# Fitting a nanobody to a FeoA-like domain

An exposed β-strand edge and a greasy patch ask different things of a binding partner. The strand offers backbone hydrogen bonds, which need precise alignment, while the patch offers nonpolar surface, which needs side chains of matching shape. The two lie side by side on this target, a ferrous iron transporter FeoA-like domain-containing protein from Cyclobacteriaceae.

Target sequence: MTAARLNNNTVHEIASITNSNLLVRMMEMGVLPGKKISLLKKAPFNGPMAFIIDGNILALRIEEADLIHLKAE

Starting nanobody (VHH): DVQLVESGGGLVQAGGSLRVSCAASGRTSSIYIMGWFRQAPGKEREFVAAIEWSDGSTYYADSVKGRFTISRDSAKNTVYLQMNSLKPEDTAVYYCAAFIEIPYSSSSPPRLYAYWGQGTQVTVSS

Structure prediction before any mutation:
Amino acid sequence: MTAARLNNNTVHEIASITNSNLLVRMMEMGVLPGKKISLLKKAPFNGPMAFIIDGNILALRIEEADLIHLKAE
Amino acid sequence: DVQLVESGGGLVQAGGSLRVSCAASGRTSSIYIMGWFRQAPGKEREFVAAIEWSDGSTYYADSVKGRFTISRDSAKNTVYLQMNSLKPEDTAVYYCAAFIEIPYSSSSPPRLYAYWGQGTQVTVSS
Repeated sequence: MTAARLNNNTVHEIASITNSNLLVRMMEMGVLPGKKISLLKKAPFNGPMAFIIDGNILALRIEEADLIHLKAE
Repeated sequence: DVQLVESGGGLVQAGGSLRVSCAASGRTSSIYIMGWFRQAPGKEREFVAAIEWSDGSTYYADSVKGRFTISRDSAKNTVYLQMNSLKPEDTAVYYCAAFIEIPYSSSSPPRLYAYWGQGTQVTVSS
């Protein structure tokens, strides 16, 4: 399951990140394996998603959020 | 499993220089990118610099561009961070990270997992 599929405010842990040309941007934004993530707000019509990642608010496009793989519960 | 050992931290006056290093051991053949992050007291760990293992491409946080240089010795599986023109704001524990590429499935791009060192303290006095 990826962060793009989140639809409630449950806290998850980032397990891994898809290797892509966005990797360094993800590192710079603090989106890293081992961090806690939860959905704060989702814009309609596949718009941007706002997340809380270890206490910081970060807005991601759907395609960026889809690179974030979550640990299974 | 990858083990990372940082060294070279210490106390230095503002304007000074310091070089930290990180040696990787274990299953190092899957390393895709290595880098440095730092964490000051009461703050989140933040990106400092990274180097791609295959071609040596480098990346820097805006706050350190022009002052810090990342480099590697691929034969020793070691990454270095040369820190020049140090400021008190650079005071932090500096963590080495290795991002390991692991295939997920034949139909999906590989995934990156992170391994972290224990950190080395860098303190910049005014």

Numbering runs sequentially along each chain and follows no antibody scheme. All structures and effects described here come from a structural model, so they are plausible predictions that no measurement has verified.

At the start, the binder's third hypervariable loop, CDR3, runs along target residues A15 to N19. The binder's framework residues F37, F47 and W116 cover the neighbouring surface around target M27 and L32. Each design is made from the running best and compared with it.

## The loops around the target's strand

Y32N changes a CDR1 tyrosine that rests against target N19 and L23. Predicted affinity decreases, and the starting design remains the running best. The shorter asparagine only grazes those residues, and in this version of the binder the lost ring contact probably goes uncompensated.

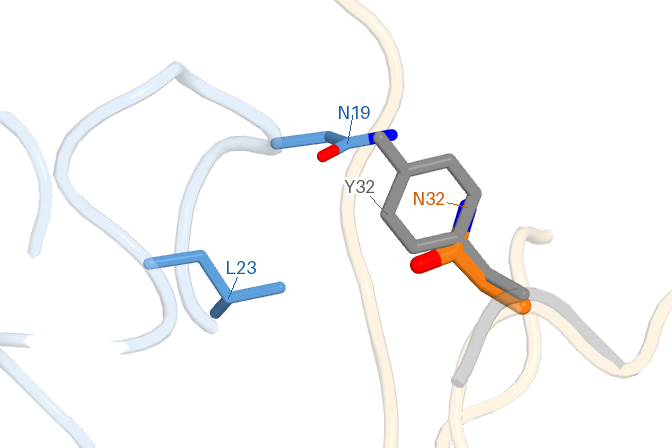
Binder Y32N beside target N19 and L23, with the old side chain in gray, the new one in orange and target residues in blue. Dashes in these pictures mark polar contacts in a single prediction; only those that persist from model to model count as bonds in the text.

P110L+L112D alters two CDR3 residues that form backbone-to-backbone hydrogen bonds, P110 with target N19 and L112 with target I17. The leucine also nestles against target N19 and L23. Predicted binding is far weaker, and the pair is dropped. The model cannot place this binder reliably. Losing proline may loosen the loop, and aspartate would bring a charge up to nonpolar surface, but this design cannot separate the effects.

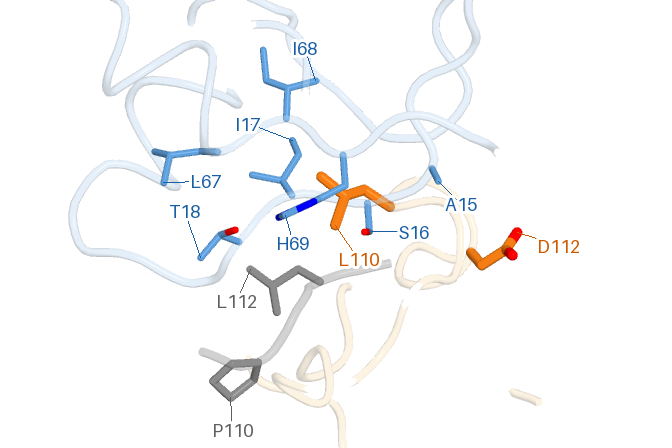
P110L+L112D, overlaid on the earlier design's bound position, near target A15 to T18 and L67 to H69.

S105G removes the side chain of a CDR3 serine that has no consistent contact with the target. Computed binding goes up, making this the running best. Glycine makes no lasting contact either, so the contacts do not explain the gain. One possibility is that glycine, which tolerates unusual backbone angles, lets the loop turn with less strain.

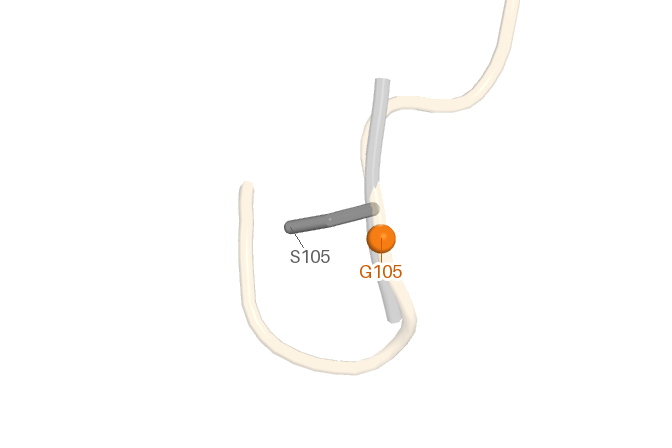
S105G in the binder, with no target residue near enough to be drawn.

## The helix face and its borders

E52Y+A114L pairs a CDR2 glutamate that has no steady hold on the target with a CDR3 alanine that touches target P33. The result is a better predicted binder, and both substitutions join S105G in the running best. Y52 now meets V24 on the target's helix, and L114 spans target L32 and P33. Elsewhere, binder F99 gains contact with target L23 and P33, binder Y32 hydrogen-bonds to target N19, and binder Y113 leaves target A15. Broader burial of nonpolar surface is the likely benefit, although neither substitution can be credited alone.

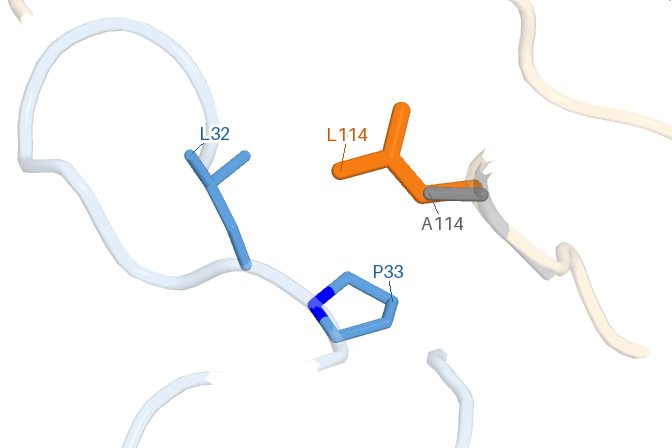
Binder A114L with target L32 and P33.

I33F+L112F puts aromatic rings at two positions bordering target L23. Binder I33, in CDR1, touches that leucine, as does L112, which also contacts target N19 and bonds to the I17 backbone. Predicted affinity decreases sharply, so the running best stands. No dependable bound arrangement emerges. Crowding around target L23 is plausible, with either ring or both responsible.

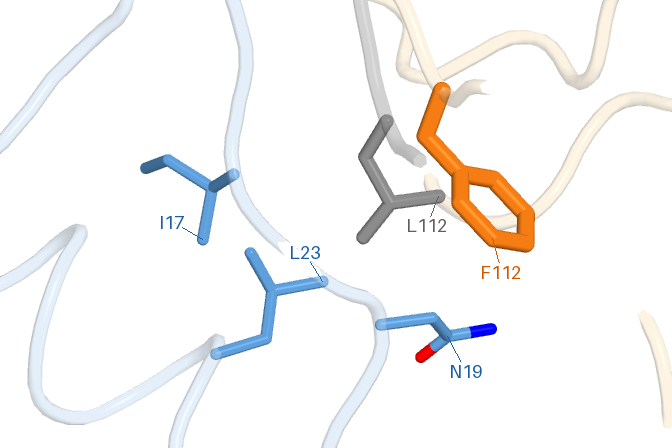
L112F, superimposed on the earlier design's bound position, with target I17, N19 and L23.

Y59K replaces a CDR2 tyrosine that lies against target V24. The substitution is predicted to weaken binding and is not kept. Lysine still reaches V24, but binder Y52 no longer does, and binder I33 and F99 lose target L23, while binder Y113 regains target A15. The tyrosine may help seat its neighbours against the helix. A residue can retain its own contact while the interface around it shifts.

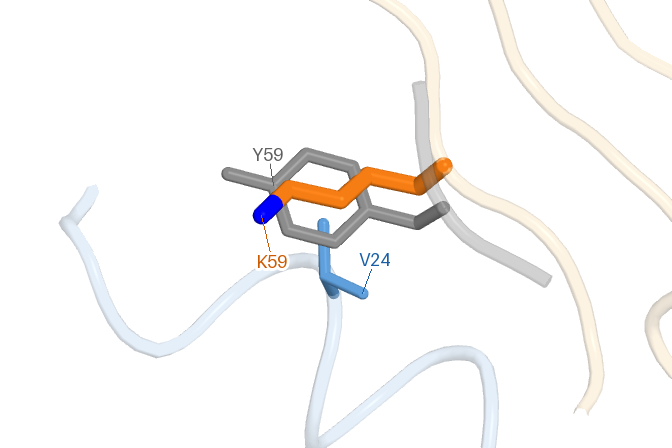
Binder Y59K next to target V24.

## Between strand and helix, and out to the flanks

L112H exchanges the leucine that lies against target N19 and L23 and pairs its backbone with target I17. Computed binding goes down steeply, and leucine stays. The model finds no convincing placement for the binder. Histidine's flat, polar ring is probably a poor match for a space occupied by a branched hydrocarbon.

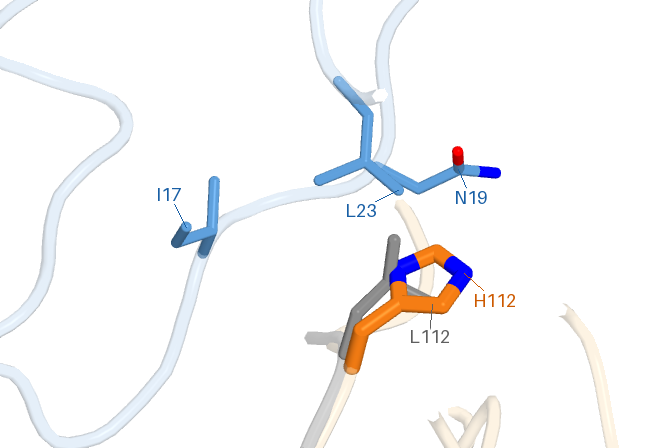
Binder L112H among target I17, N19 and L23.

L112F, now on its own, gives the same leucine's place beside target I17, N19 and L23 to a nonpolar ring. This is a much poorer predicted binder and is set aside. Its position on the target is uncertain, so L112F can disrupt the modelled complex without I33F. Hydrophobicity alone appears insufficient here, and size and shape probably matter too.

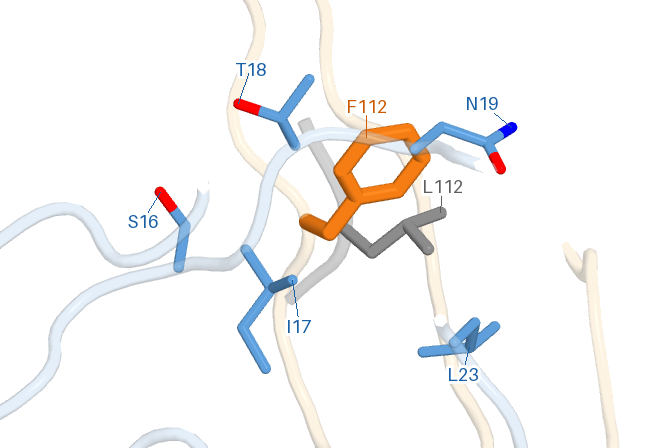
L112F, overlaid on the earlier design's bound position, with target S16 to N19 and L23.

L112K puts a flexible, positively charged side chain where leucine meets target N19 and L23. Predicted binding is much weaker, leaving the running best unchanged. No reliable complex is modelled. Lysine has a hydrocarbon stem, but it lacks leucine's branch, and its charged tip would probably be costly to shield from water.

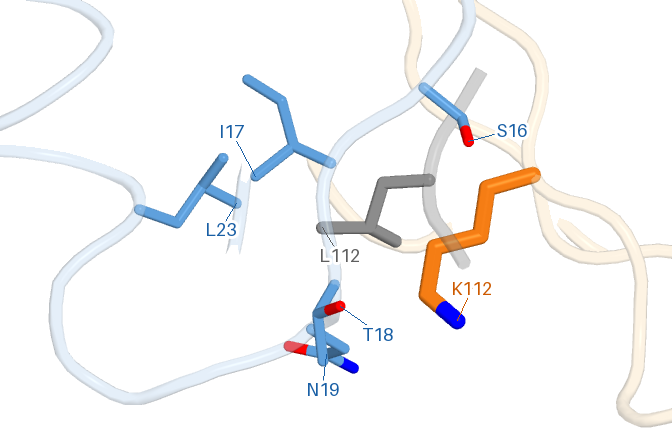
L112K, superimposed on the earlier design's bound position, beside target S16 to N19 and L23.

Y59F+L114M removes the hydroxyl from the tyrosine touching target V24 and swaps the leucine over target L32 and P33 for methionine. Predicted affinity decreases greatly, and neither substitution is carried forward. Both new residues keep those partners, and binder Y113 regains target A15. However, binder F37 loses target M27, binder Y52 loses target V24, and binder F99 loses target L23. These conservative changes may together shift how the binder sits on the patch, though the share of each is unknown.

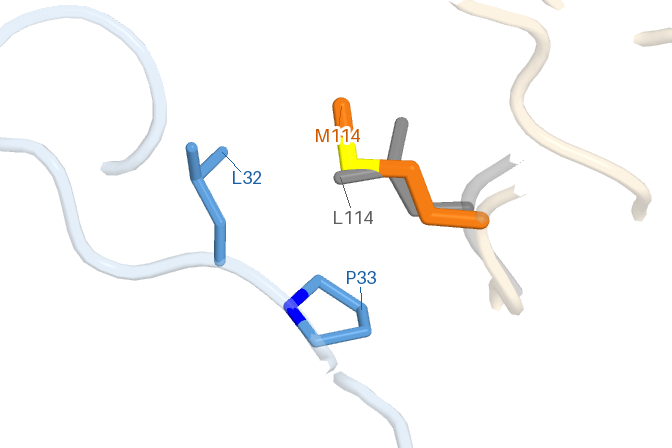
Binder L114M beside target L32 and P33.

L112P changes both the side chain that touches target N19 and L23 and the backbone that bonds to target I17. It is predicted to weaken binding severely, so the running best keeps leucine. The model cannot settle on a bound orientation. Proline has no amide hydrogen to donate and restricts the backbone, so it probably disturbs strand pairing as well as giving up leucine's reach.

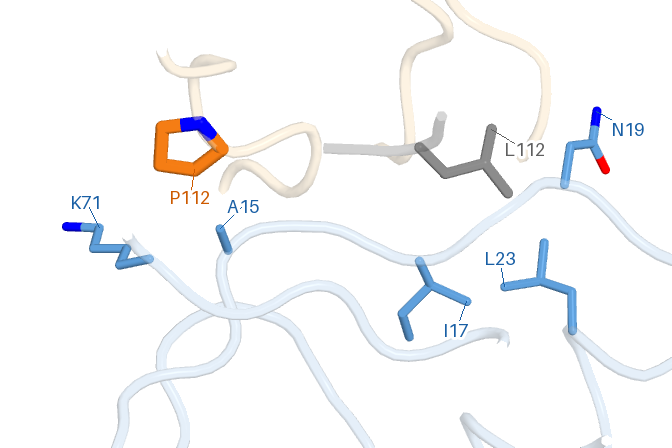
L112P, overlaid on the earlier design's bound position, with target A15, I17, N19, L23 and K71.

## Side chains along the strand and beside it

Y113A trims a CDR3 tyrosine that leans on target S16. Computed binding goes down by a large margin, and the tyrosine is retained. Alanine makes no consistent target contact, and binder I33 also loses target L23. The ring may both cover the strand and brace the surrounding loops, which would explain a large effect from a modest-looking contact.

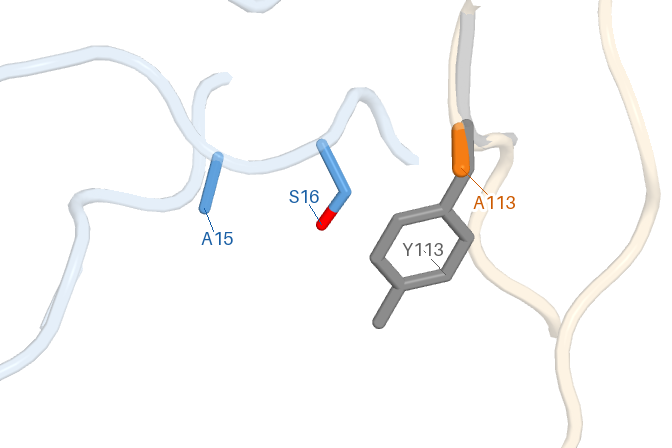
Binder Y113A near target A15 and S16.

Y32L+R111K changes residues in CDR1 and CDR3. Y32 hydrogen-bonds to target N19 and rests against it and L23, while R111 touches target S16 and H69 and hydrogen-bonds to the latter. The design is a far poorer predicted binder and is discarded. Binder L32 only skims the tyrosine's former partners. K111 still touches target H69 but loses the hydrogen bond and the S16 contact. Lysine may be unable to stand in for arginine's broad guanidinium group, but neither substitution is tested alone.

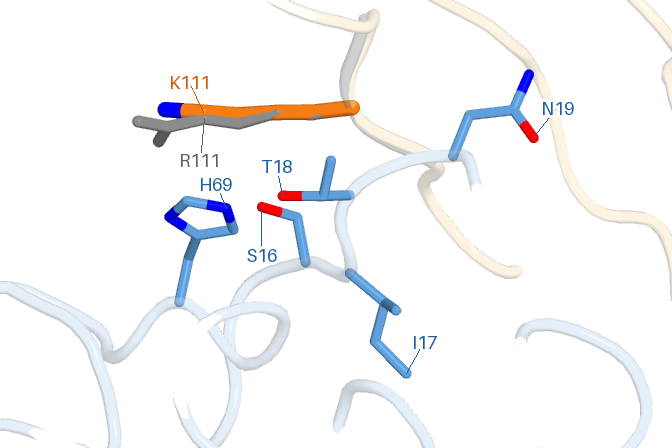
Binder R111K with target S16 to N19 and H69.

L112Y introduces a hydroxyl-bearing ring at the leucine that bonds to the target's I17 backbone and contacts N19 and L23. Predicted affinity decreases drastically, and the running best is unaltered. The binder has no trustworthy placement. As with histidine and phenylalanine, a rigid ring probably cannot fit while the backbones stay aligned.

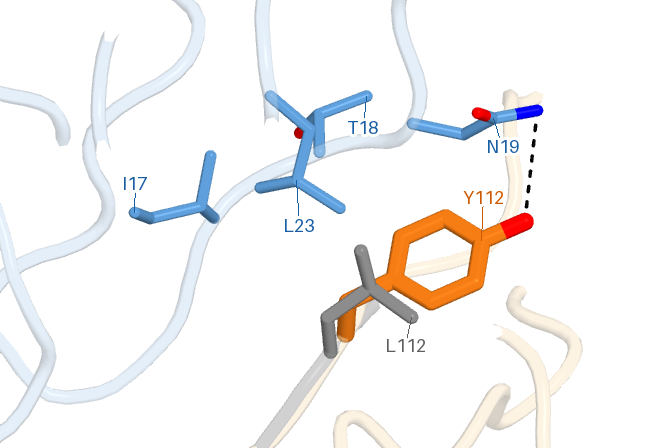
Binder L112Y beside target I17, T18, N19 and L23.

Y32N is now made in a binder carrying S105G+E52Y+A114L, where the tyrosine touches target N19 and L23 and hydrogen-bonds to N19. Predicted binding is stronger, and this design becomes the running best. Asparagine again just brushes both residues. Binder I33 gains contact with target M27, while binder E101 loses its hydrogen bond to target N19. The contacts do not fully explain why a substitution that hurts the starting design helps here. Perhaps, with the nonpolar patch better covered, a smaller residue lets CDR1 settle toward the helix. A substitution's effect can depend on the sequence around it.

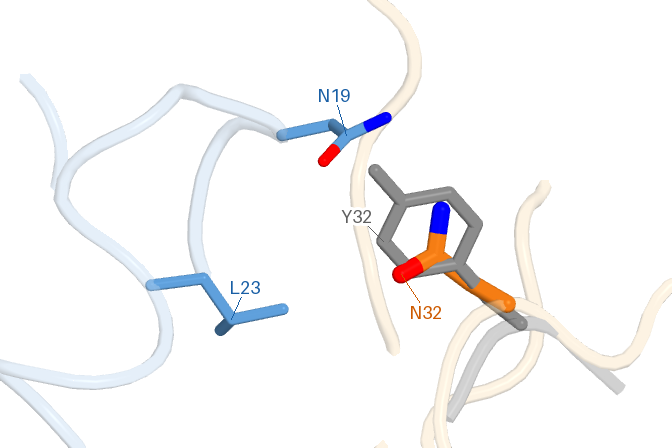
Binder Y32N with target N19 and L23.

F99A+Y113T shrinks two CDR3 aromatics, the phenylalanine bridging target L23, M27 and P33 and the tyrosine against target S16. Computed binding goes down sharply, and the pair is not adopted. The model gives no reliable arrangement of the complex. Removing the F99 ring probably leaves a hollow over the nonpolar patch, but Y113A suggests that losing the tyrosine could be damaging enough by itself.

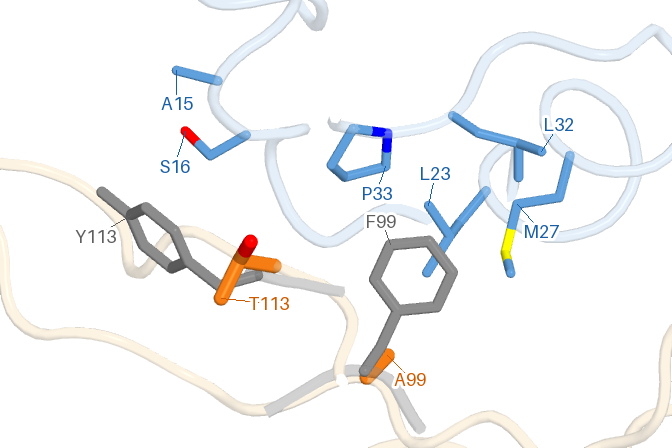
Binder F99A+Y113T with target A15, S16, L23, M27, L32 and P33.

## The interface as a whole

The best design overall carries Y32N+E52Y+S105G+A114L. It is a far better predicted binder than the starting nanobody, and its interface is modelled with confidence.

Final sequence: DVQLVESGGGLVQAGGSLRVSCAASGRTSSINIMGWFRQAPGKEREFVAAIYWSDGSTYYADSVKGRFTISRDSAKNTVYLQMNSLKPEDTAVYYCAAFIEIPYGSSSPPRLYLYWGQGTQVTVSS

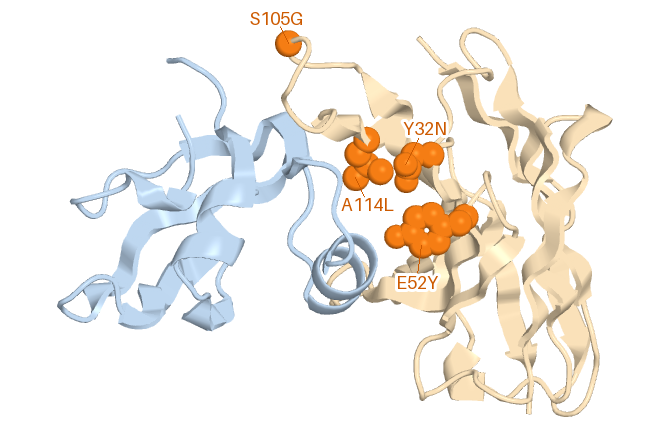
The final complex, with the target in pale blue, the binder in pale orange and side chains that differ from the start as orange spheres.

Along the strand, the predictions favor a CDR3 that pairs backbone to backbone, binder P110 with target N19 and binder L112 with target I17. Position 112 prefers leucine to every replacement tried, so rings, charges and proline are best avoided there. Beside it, the favored choices are tyrosine at 113, against target S16, and, on less direct evidence, arginine at 111, bonded to target H69.

Over the nonpolar patch, the predictions favor broad, closely fitted coverage. Binder I33 and F99 meet target L23 and M27, tyrosines at binder 52 and 59 meet target V24, and binder L114 covers target L32 and P33, with framework F37, F47 and W116 completing the surface. Lysine at 59 is disfavored, as is even the mild-looking pair Y59F+L114M. Away from these close contacts, the predictions favor glycine at binder 105, and they favor asparagine at binder 32 in the design that already carries the other retained substitutions, but not in the starting one.